# Designing a minibinder for an HTH LytTR-type domain

The target is an HTH LytTR-type domain-containing protein from Planococcaceae.

Target sequence: MEQLTASRFLTVRQEEDWKPLRLSAITHVESLHKKTWVYADGEAYSVSHPLKDLERRLPEDFVRIHRSFIVNLLAVERITRDLASNLVMVLVDGSELPVGQSYVAEVKRVLGM

Starting binder sequence: MYEILRDAYEVLMDPSVKSDSLRSVLVYVVARREGEEAGRRLREEMKRDARLRRLFFAGYREVAEELQ

Co-folded model of the target and the binder:
Amino acid sequence: MEQLTASRFLTVRQEEDWKPLRLSAITHVESLHKKTWVYADGEAYSVSHPLKDLERRLPEDFVRIHRSFIVNLLAVERITRDLASNLVMVLVDGSELPVGQSYVAEVKRVLGM
Amino acid sequence: MYEILRDAYEVLMDPSVKSDSLRSVLVYVVARREGEEAGRRLREEMKRDARLRRLFFAGYREVAEELQ
Repeated sequence: MEQLTASRFLTVRQEEDWKPLRLSAITHVESLHKKTWVYADGEAYSVSHPLKDLERRLPEDFVRIHRSFIVNLLAVERITRDLASNLVMVLVDGSELPVGQSYVAEVKRVLGM
Repeated sequence: MYEILRDAYEVLMDPSVKSDSLRSVLVYVVARREGEEAGRRLREEMKRDARLRRLFFAGYREVAEELQ
């Protein structure tokens, strides 16, 4: 099921159930070896949508920061640099996600950096 | 733990599996390999313990990277 009417949920499967995840519960989305993983409430859910599709369908708080990551900006605790001076998003759940070089300009624009 | 994670990877790579949580897939694999009670026990442990969930996903990531 897509986000056709409510627009505040992303529905995933868990066992034989459908589970509507509140968008506010999602910290990030990751592409890992041909699967898309949605991270919410400390769980990881595999979904069938590629990042490009989710990027278009998720609201503006969700920003593509890397070829492999979409982040919920509301879940970002701080932004720092690693030892190689790459930007890194530190999320409220402790995840540390790199900003891809080709995404830096857009990320800076969205966040007023 | 490798064999369980490898089997979970194979389940998730099956085209007929469109969407599920990592916990659900791990529980299924453990139930198939070690019996239903072991599966139920894992489900309850992972529901209660966020650190355990993170450890399983970190392990899954390593296995997925090896098997790509």

All structures and outcomes here are computed, so experiments might tell a different story.

## Helix 4 and the loop before helix 2

Problem: Binder Y60, in helix 4, rests against target W37. What does Y60F do?

Solution: The substitution is predicted to be neutral, and the starting design remains the baseline. F60 still meets W37, suggesting that the hydroxyl adds little.

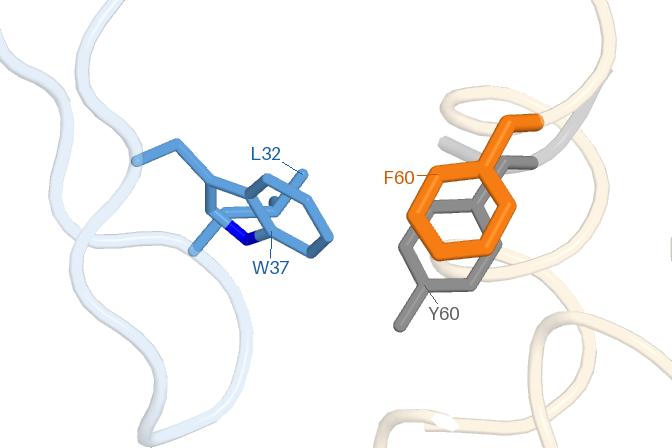
Y60F beside target L32 and W37, with the old side chain gray, the new one orange and target residues blue. Only one of the repeated predictions is pictured each time, with dashes for its possible hydrogen bonds; the discussion ignores those that don't recur across predictions.

Problem: In the binder's loop, K18 grazes target S46, V47 and S48, while S19 hydrogen-bonds to the backbone of target R13 and S46. In helix 4, R53 bonds to the target G42 backbone and forms a salt bridge with target E43. How do K18N, S19Y and R53Q fare together?

Solution: They are predicted to be strongly deleterious, and the binder cannot be placed reliably. Glutamine cannot form the salt bridge, but any of the substitutions could contribute.

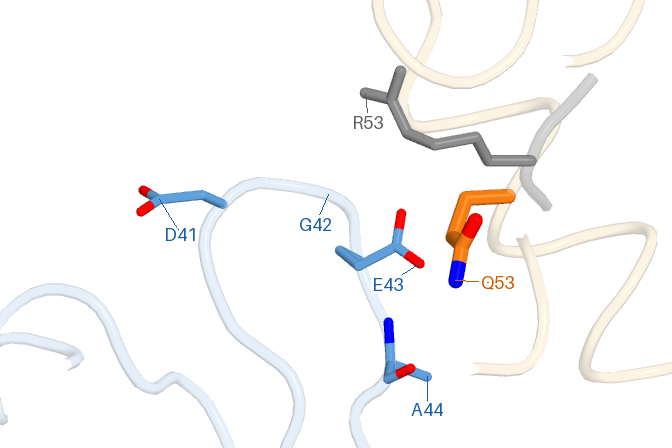
R53Q with target D41, G42, E43 and A44.

Problem: Binder S21 touches target Q14 and Y45, F57 covers target W37, Y39 and A44, and R61 pairs with target E30. What follows from S21M, F57V and R61K?

Solution: The prediction is deleterious, with an uncertain binding mode. Valine may cover the aromatic patch poorly, although this design does not isolate it.

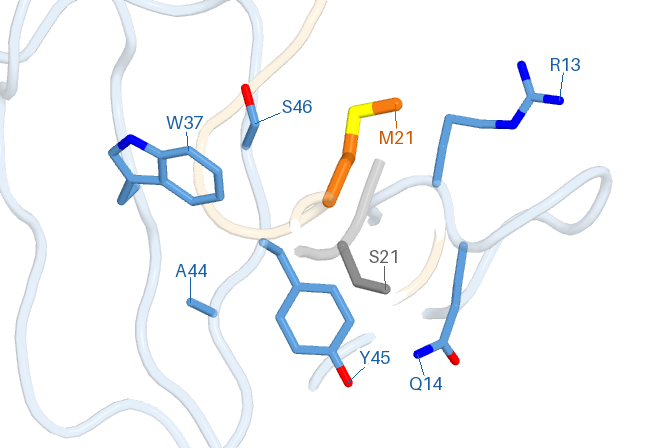
S21M laid onto the baseline pose, near target Q14, Y45 and S46.

Problem: Next to S19, binder D20 hydrogen-bonds to the backbone of target E15 and S46. L22, in helix 2, touches target W37 and pairs backbones with target A44. What about S19P, D20N and L22P?

Solution: This design is predicted to be strongly deleterious, and no dependable pose emerges. Proline lacks a backbone NH, so it may disrupt the pairing with the target's strand.

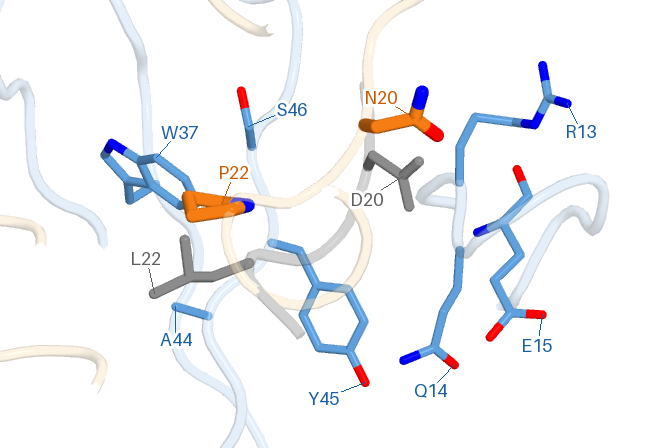
D20N and L22P laid onto the baseline pose, near target E15, W37, A44 and S46.

Problem: Binder A64, late in helix 4, contacts target H33. How does A64V compare?

Solution: It is predicted to be beneficial and enters the baseline. V64 reaches target L32 as well as H33, so the larger hydrophobic side chain probably fills spare room.

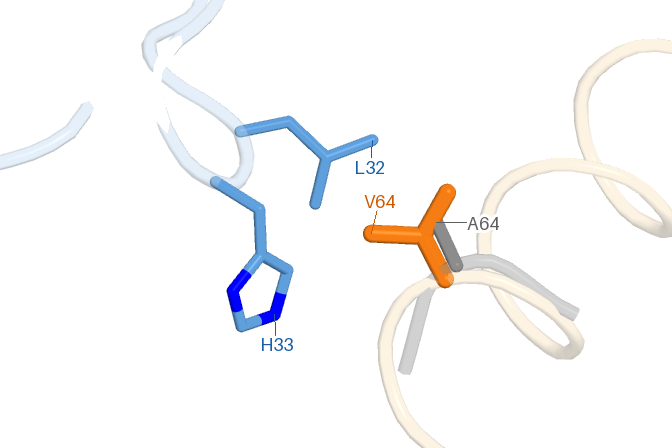
A64V with target L32 and H33.

## Around target W37

Problem: Binder K18 skims target K35 and S46, L22 lies against target W37, and Y28 in helix 2 has no lasting target contact. What is the effect of K18R, L22F and Y28D?

Solution: The combination is predicted to be strongly beneficial, and all three join the baseline. F22 keeps the W37 contact and the backbone pairing with target A44, D28 makes no steady contact, and R18 sits near the like-charged target R13. Aromatic packing may help, but the contacts do not establish the cause.

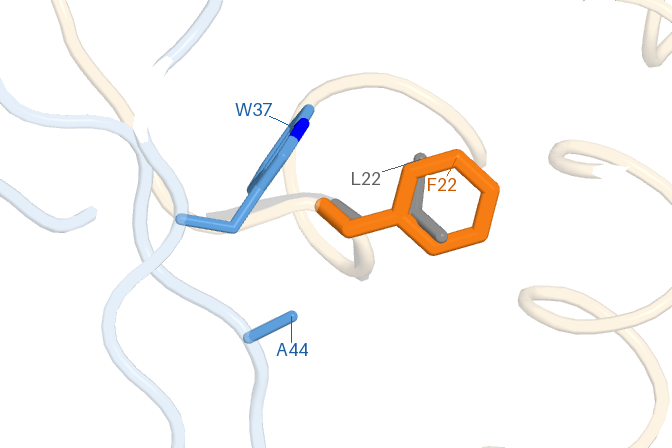
L22F with target W37 and A44.

Problem: Binder F22 and F57 both touch target W37, while R54 only brushes target D93. What happens with F22W, R54K and F57L?

Solution: A strongly deleterious effect is predicted, with no trustworthy pose. Enlarging one W37 partner while shrinking another may spoil the fit.

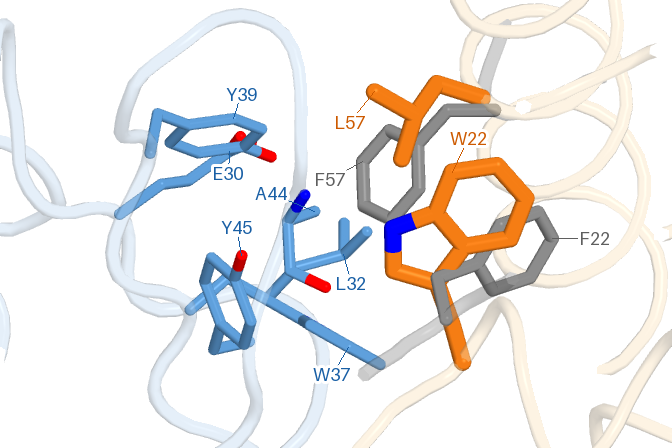
F57L and F22W laid onto the baseline pose, near target L32, W37, Y39 and A44.

Problem: Binder L12, in helix 1, touches target W37 and bonds through its backbone to target K35. R18 is near target R13, and D20 contacts target Q14, E15 and S46. How do L12F, R18P and D20R perform?

Solution: They are predicted to be strongly deleterious. F12 adds contact with S46 and P18 hardly meets R13. R20 keeps the S46 bonds but loses Q14 and E15, a plausible source of the penalty.

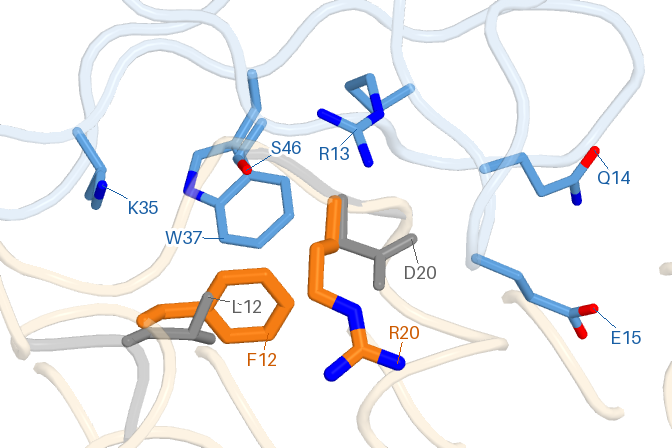
D20R and L12F with target Q14, E15, K35, W37 and S46.

Problem: Binder L12 and F57 contact target W37, and Y60 now leans on target L32. What comes of L12Y, F57M and Y60F?

Solution: The predicted result is strongly deleterious, and the binder's placement is uncertain. Y60F was neutral earlier, which points tentatively to the other substitutions.

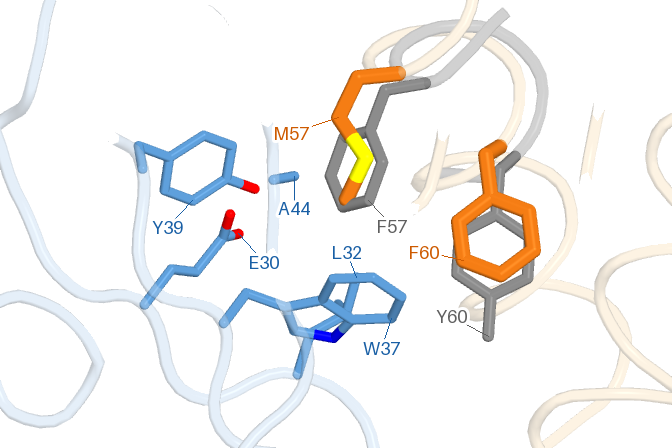
F57M and Y60F with target L32, W37, Y39 and A44.

## The loop and the start of helix 2

Problem: Binder D20 lies against target Q14 and bonds to target E15 and S46. What does D20Y do alone?

Solution: It is predicted to be strongly deleterious. Y20 retains backbone pairing with S46, but the Q14 and E15 contacts vanish, as does binder S21's hydrogen bond to Q14. A bulky ring apparently cannot replace the compact carboxylate that accepts a hydrogen bond from the E15 backbone.

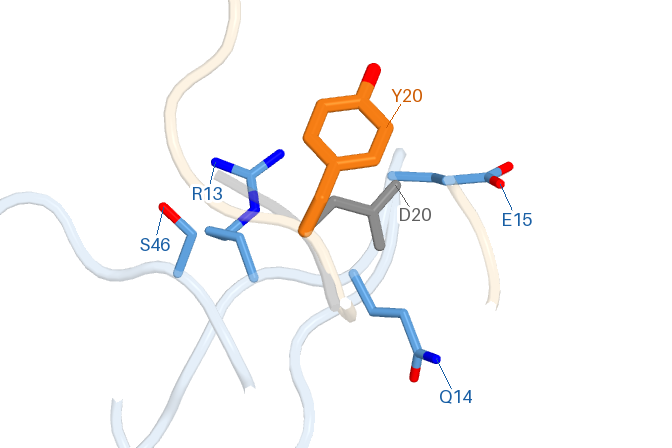
D20Y with target R13, Q14, E15 and S46.

Problem: Binder R23, in helix 2, forms a salt bridge with target E43. How does R23Y fare?

Solution: The substitution is predicted to be deleterious. Y23 touches target E43 and A44 and bonds to E43 through its backbone, but this seemingly fails to repay the lost charge pair.

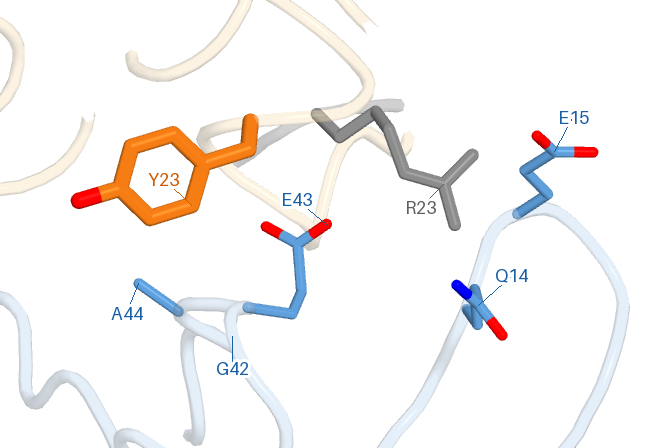
R23Y with target G42, E43 and A44.

Problem: Binder L12 meets target K35 and W37, S19 now only grazes target R13, S46, V47 and S48, and D20 contacts target Q14, E15 and S46. What about L12F, S19P and D20R?

Solution: Together they are predicted to be strongly deleterious. F12 reaches S46 and P19 settles against V47 and S48, yet R20 again gives up Q14 and E15, which may outweigh those gains.

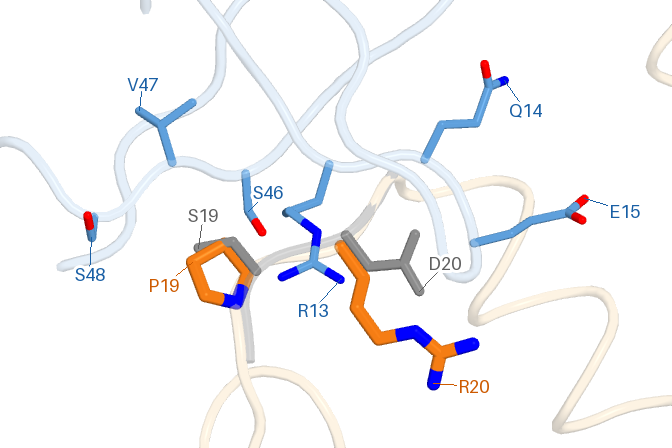
D20R and S19P with target Q14, E15, S46, V47 and S48.

Problem: Binder S19 sits loosely beside target R13, S46, V47 and S48. What does S19D change?

Solution: Predicted to be beneficial, it is carried into the baseline. D19 touches R13, S46 and V47 and hydrogen-bonds to S46 and S48, including the S48 backbone. A carboxylate likely suits these donors and the nearby positive charge.

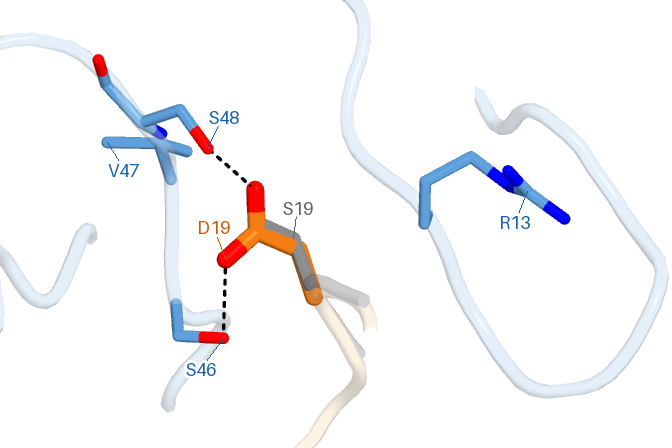
S19D with target R13, S46, V47 and S48.

Problem: Binder F22 rests on target W37 and pairs backbones with target A44. How does F22I compare?

Solution: The prediction is deleterious. I22 keeps both interactions, so the contacts alone do not explain it. A flat ring may fit W37 better than a branched side chain.

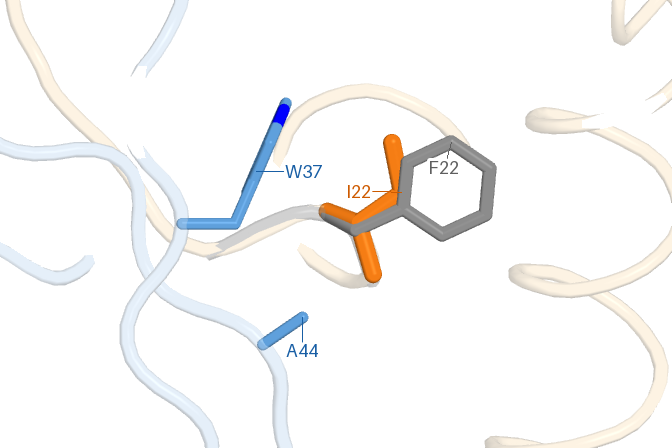
F22I with target W37 and A44.

## The target's Q14 and L32 patches

Problem: Binder D20 bonds to target E15 and S46, S21 bonds to target Q14, and R61 pairs with target E30. What follows from D20E, S21A and R61M?

Solution: This design is predicted to be strongly deleterious and has no reliable pose. It lengthens the acid and removes a hydroxyl and a positive charge, so several polar contacts may suffer.

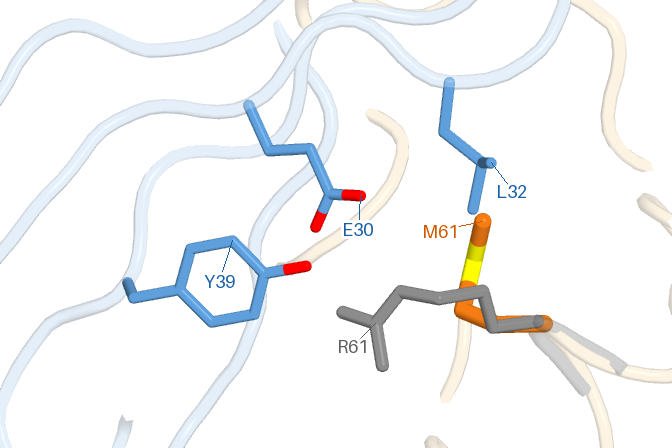
R61M laid onto the baseline pose, near target E30, L32 and Y39.

Problem: Binder D20 touches target Q14, E15 and S46, Y60 touches target L32, and V64 touches both L32 and target H33. What do D20Q, Y60V and V64M do?

Solution: They are predicted to be strongly deleterious, leaving the binding mode unresolved. The loop and helix 4 change together, so the blame cannot be assigned.

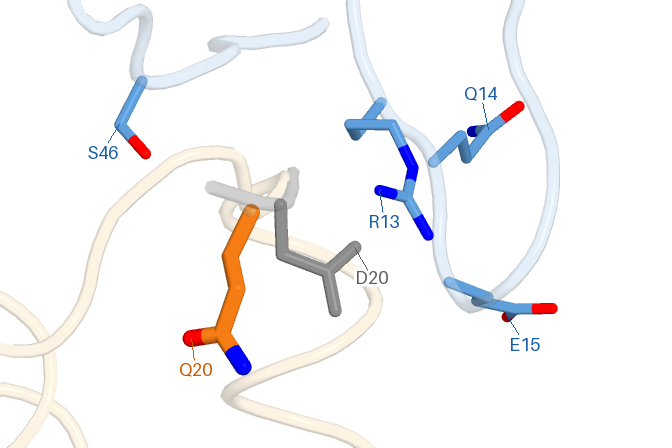
D20Q with target R13, Q14, E15 and S46.

Problem: Binder D20 contacts target Q14 and the target E15 backbone while pairing with target S46. What is the effect of D20H alone?

Solution: A strongly deleterious outcome is predicted. H20 keeps the S46 bonds but loses Q14 and E15, and binder S21 loses its bond to Q14. As with tyrosine, backbone pairing appears insufficient without aspartate's side chain.

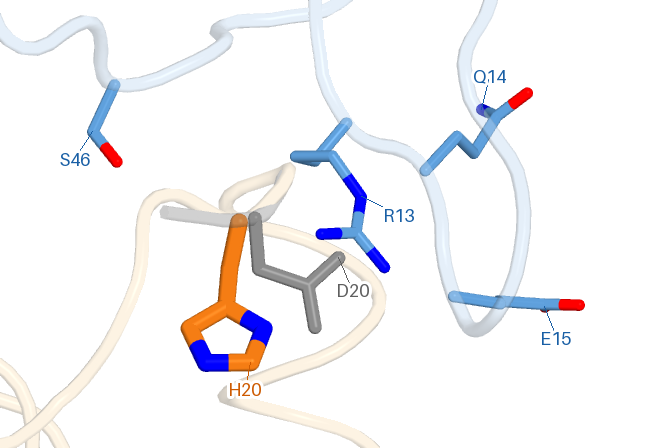
D20H with target R13, Q14, E15 and S46.

Problem: Binder R61 lies against target L32 and forms a salt bridge with target E30. How does R61L fare?

Solution: It is predicted to be strongly deleterious. L61 still touches L32, but the salt bridge is gone, and binder Y9 and M13 lose contact with target H33. The charge pair probably helps hold this side of the binder in place.

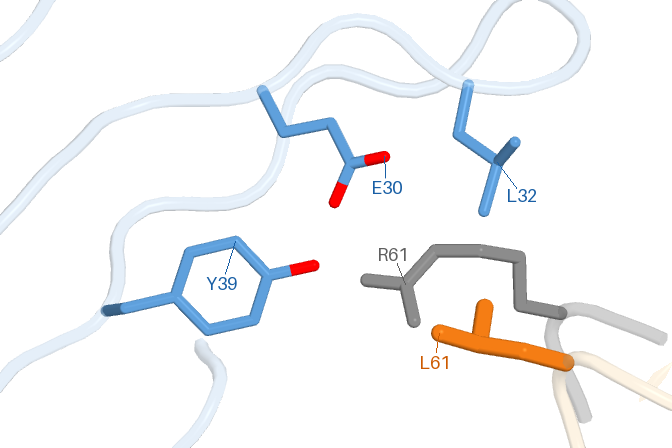
R61L with target E30, L32 and Y39.

## What the target wants from a binder

The best design carries K18R, S19D, L22F, Y28D and A64V, and is predicted to be a large improvement on the start.

Final binder sequence: MYEILRDAYEVLMDPSVRDDSFRSVLVDVVARREGEEAGRRLREEMKRDARLRRLFFAGYREVVEELQ

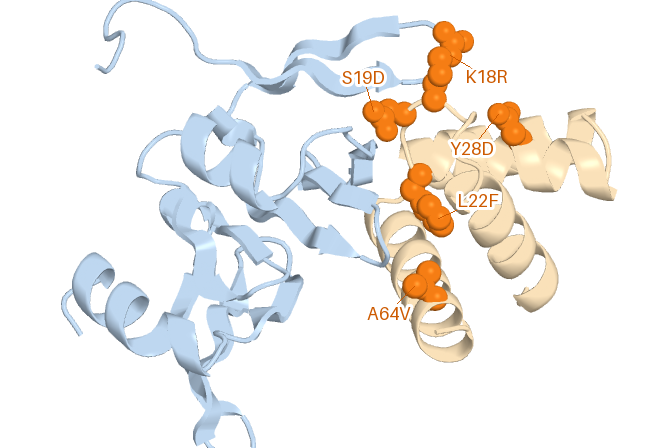
The final complex, with the target pale blue, the binder pale orange and side chains that differ from the start as orange spheres.

In the binder's loop, the predictions favor short, polar side chains: D19 for target S46 and S48, and D20 for target Q14 and the E15 backbone. Every design replacing D20 fares much worse, although only tyrosine and histidine are tried alone. Binder positions 20 and 22 also pair backbones with target S46 and A44, which argues against proline there.

Around target W37, the predictions favor phenylalanine over isoleucine at binder position 22. L12 and F57 complete this patch, and are changed only in combinations, all unfavorable. Beside target L32 and H33, valine is preferred to alanine at binder position 64, while position 60 accepts tyrosine or phenylalanine in the starting design.

The predictions also favor keeping positive charges opposite the target's glutamates: binder R61 for E30, and binder R23 and, less certainly, R53 for E43. Avoid trading these salt bridges for hydrophobic contact, or placing bulky side chains at position 20.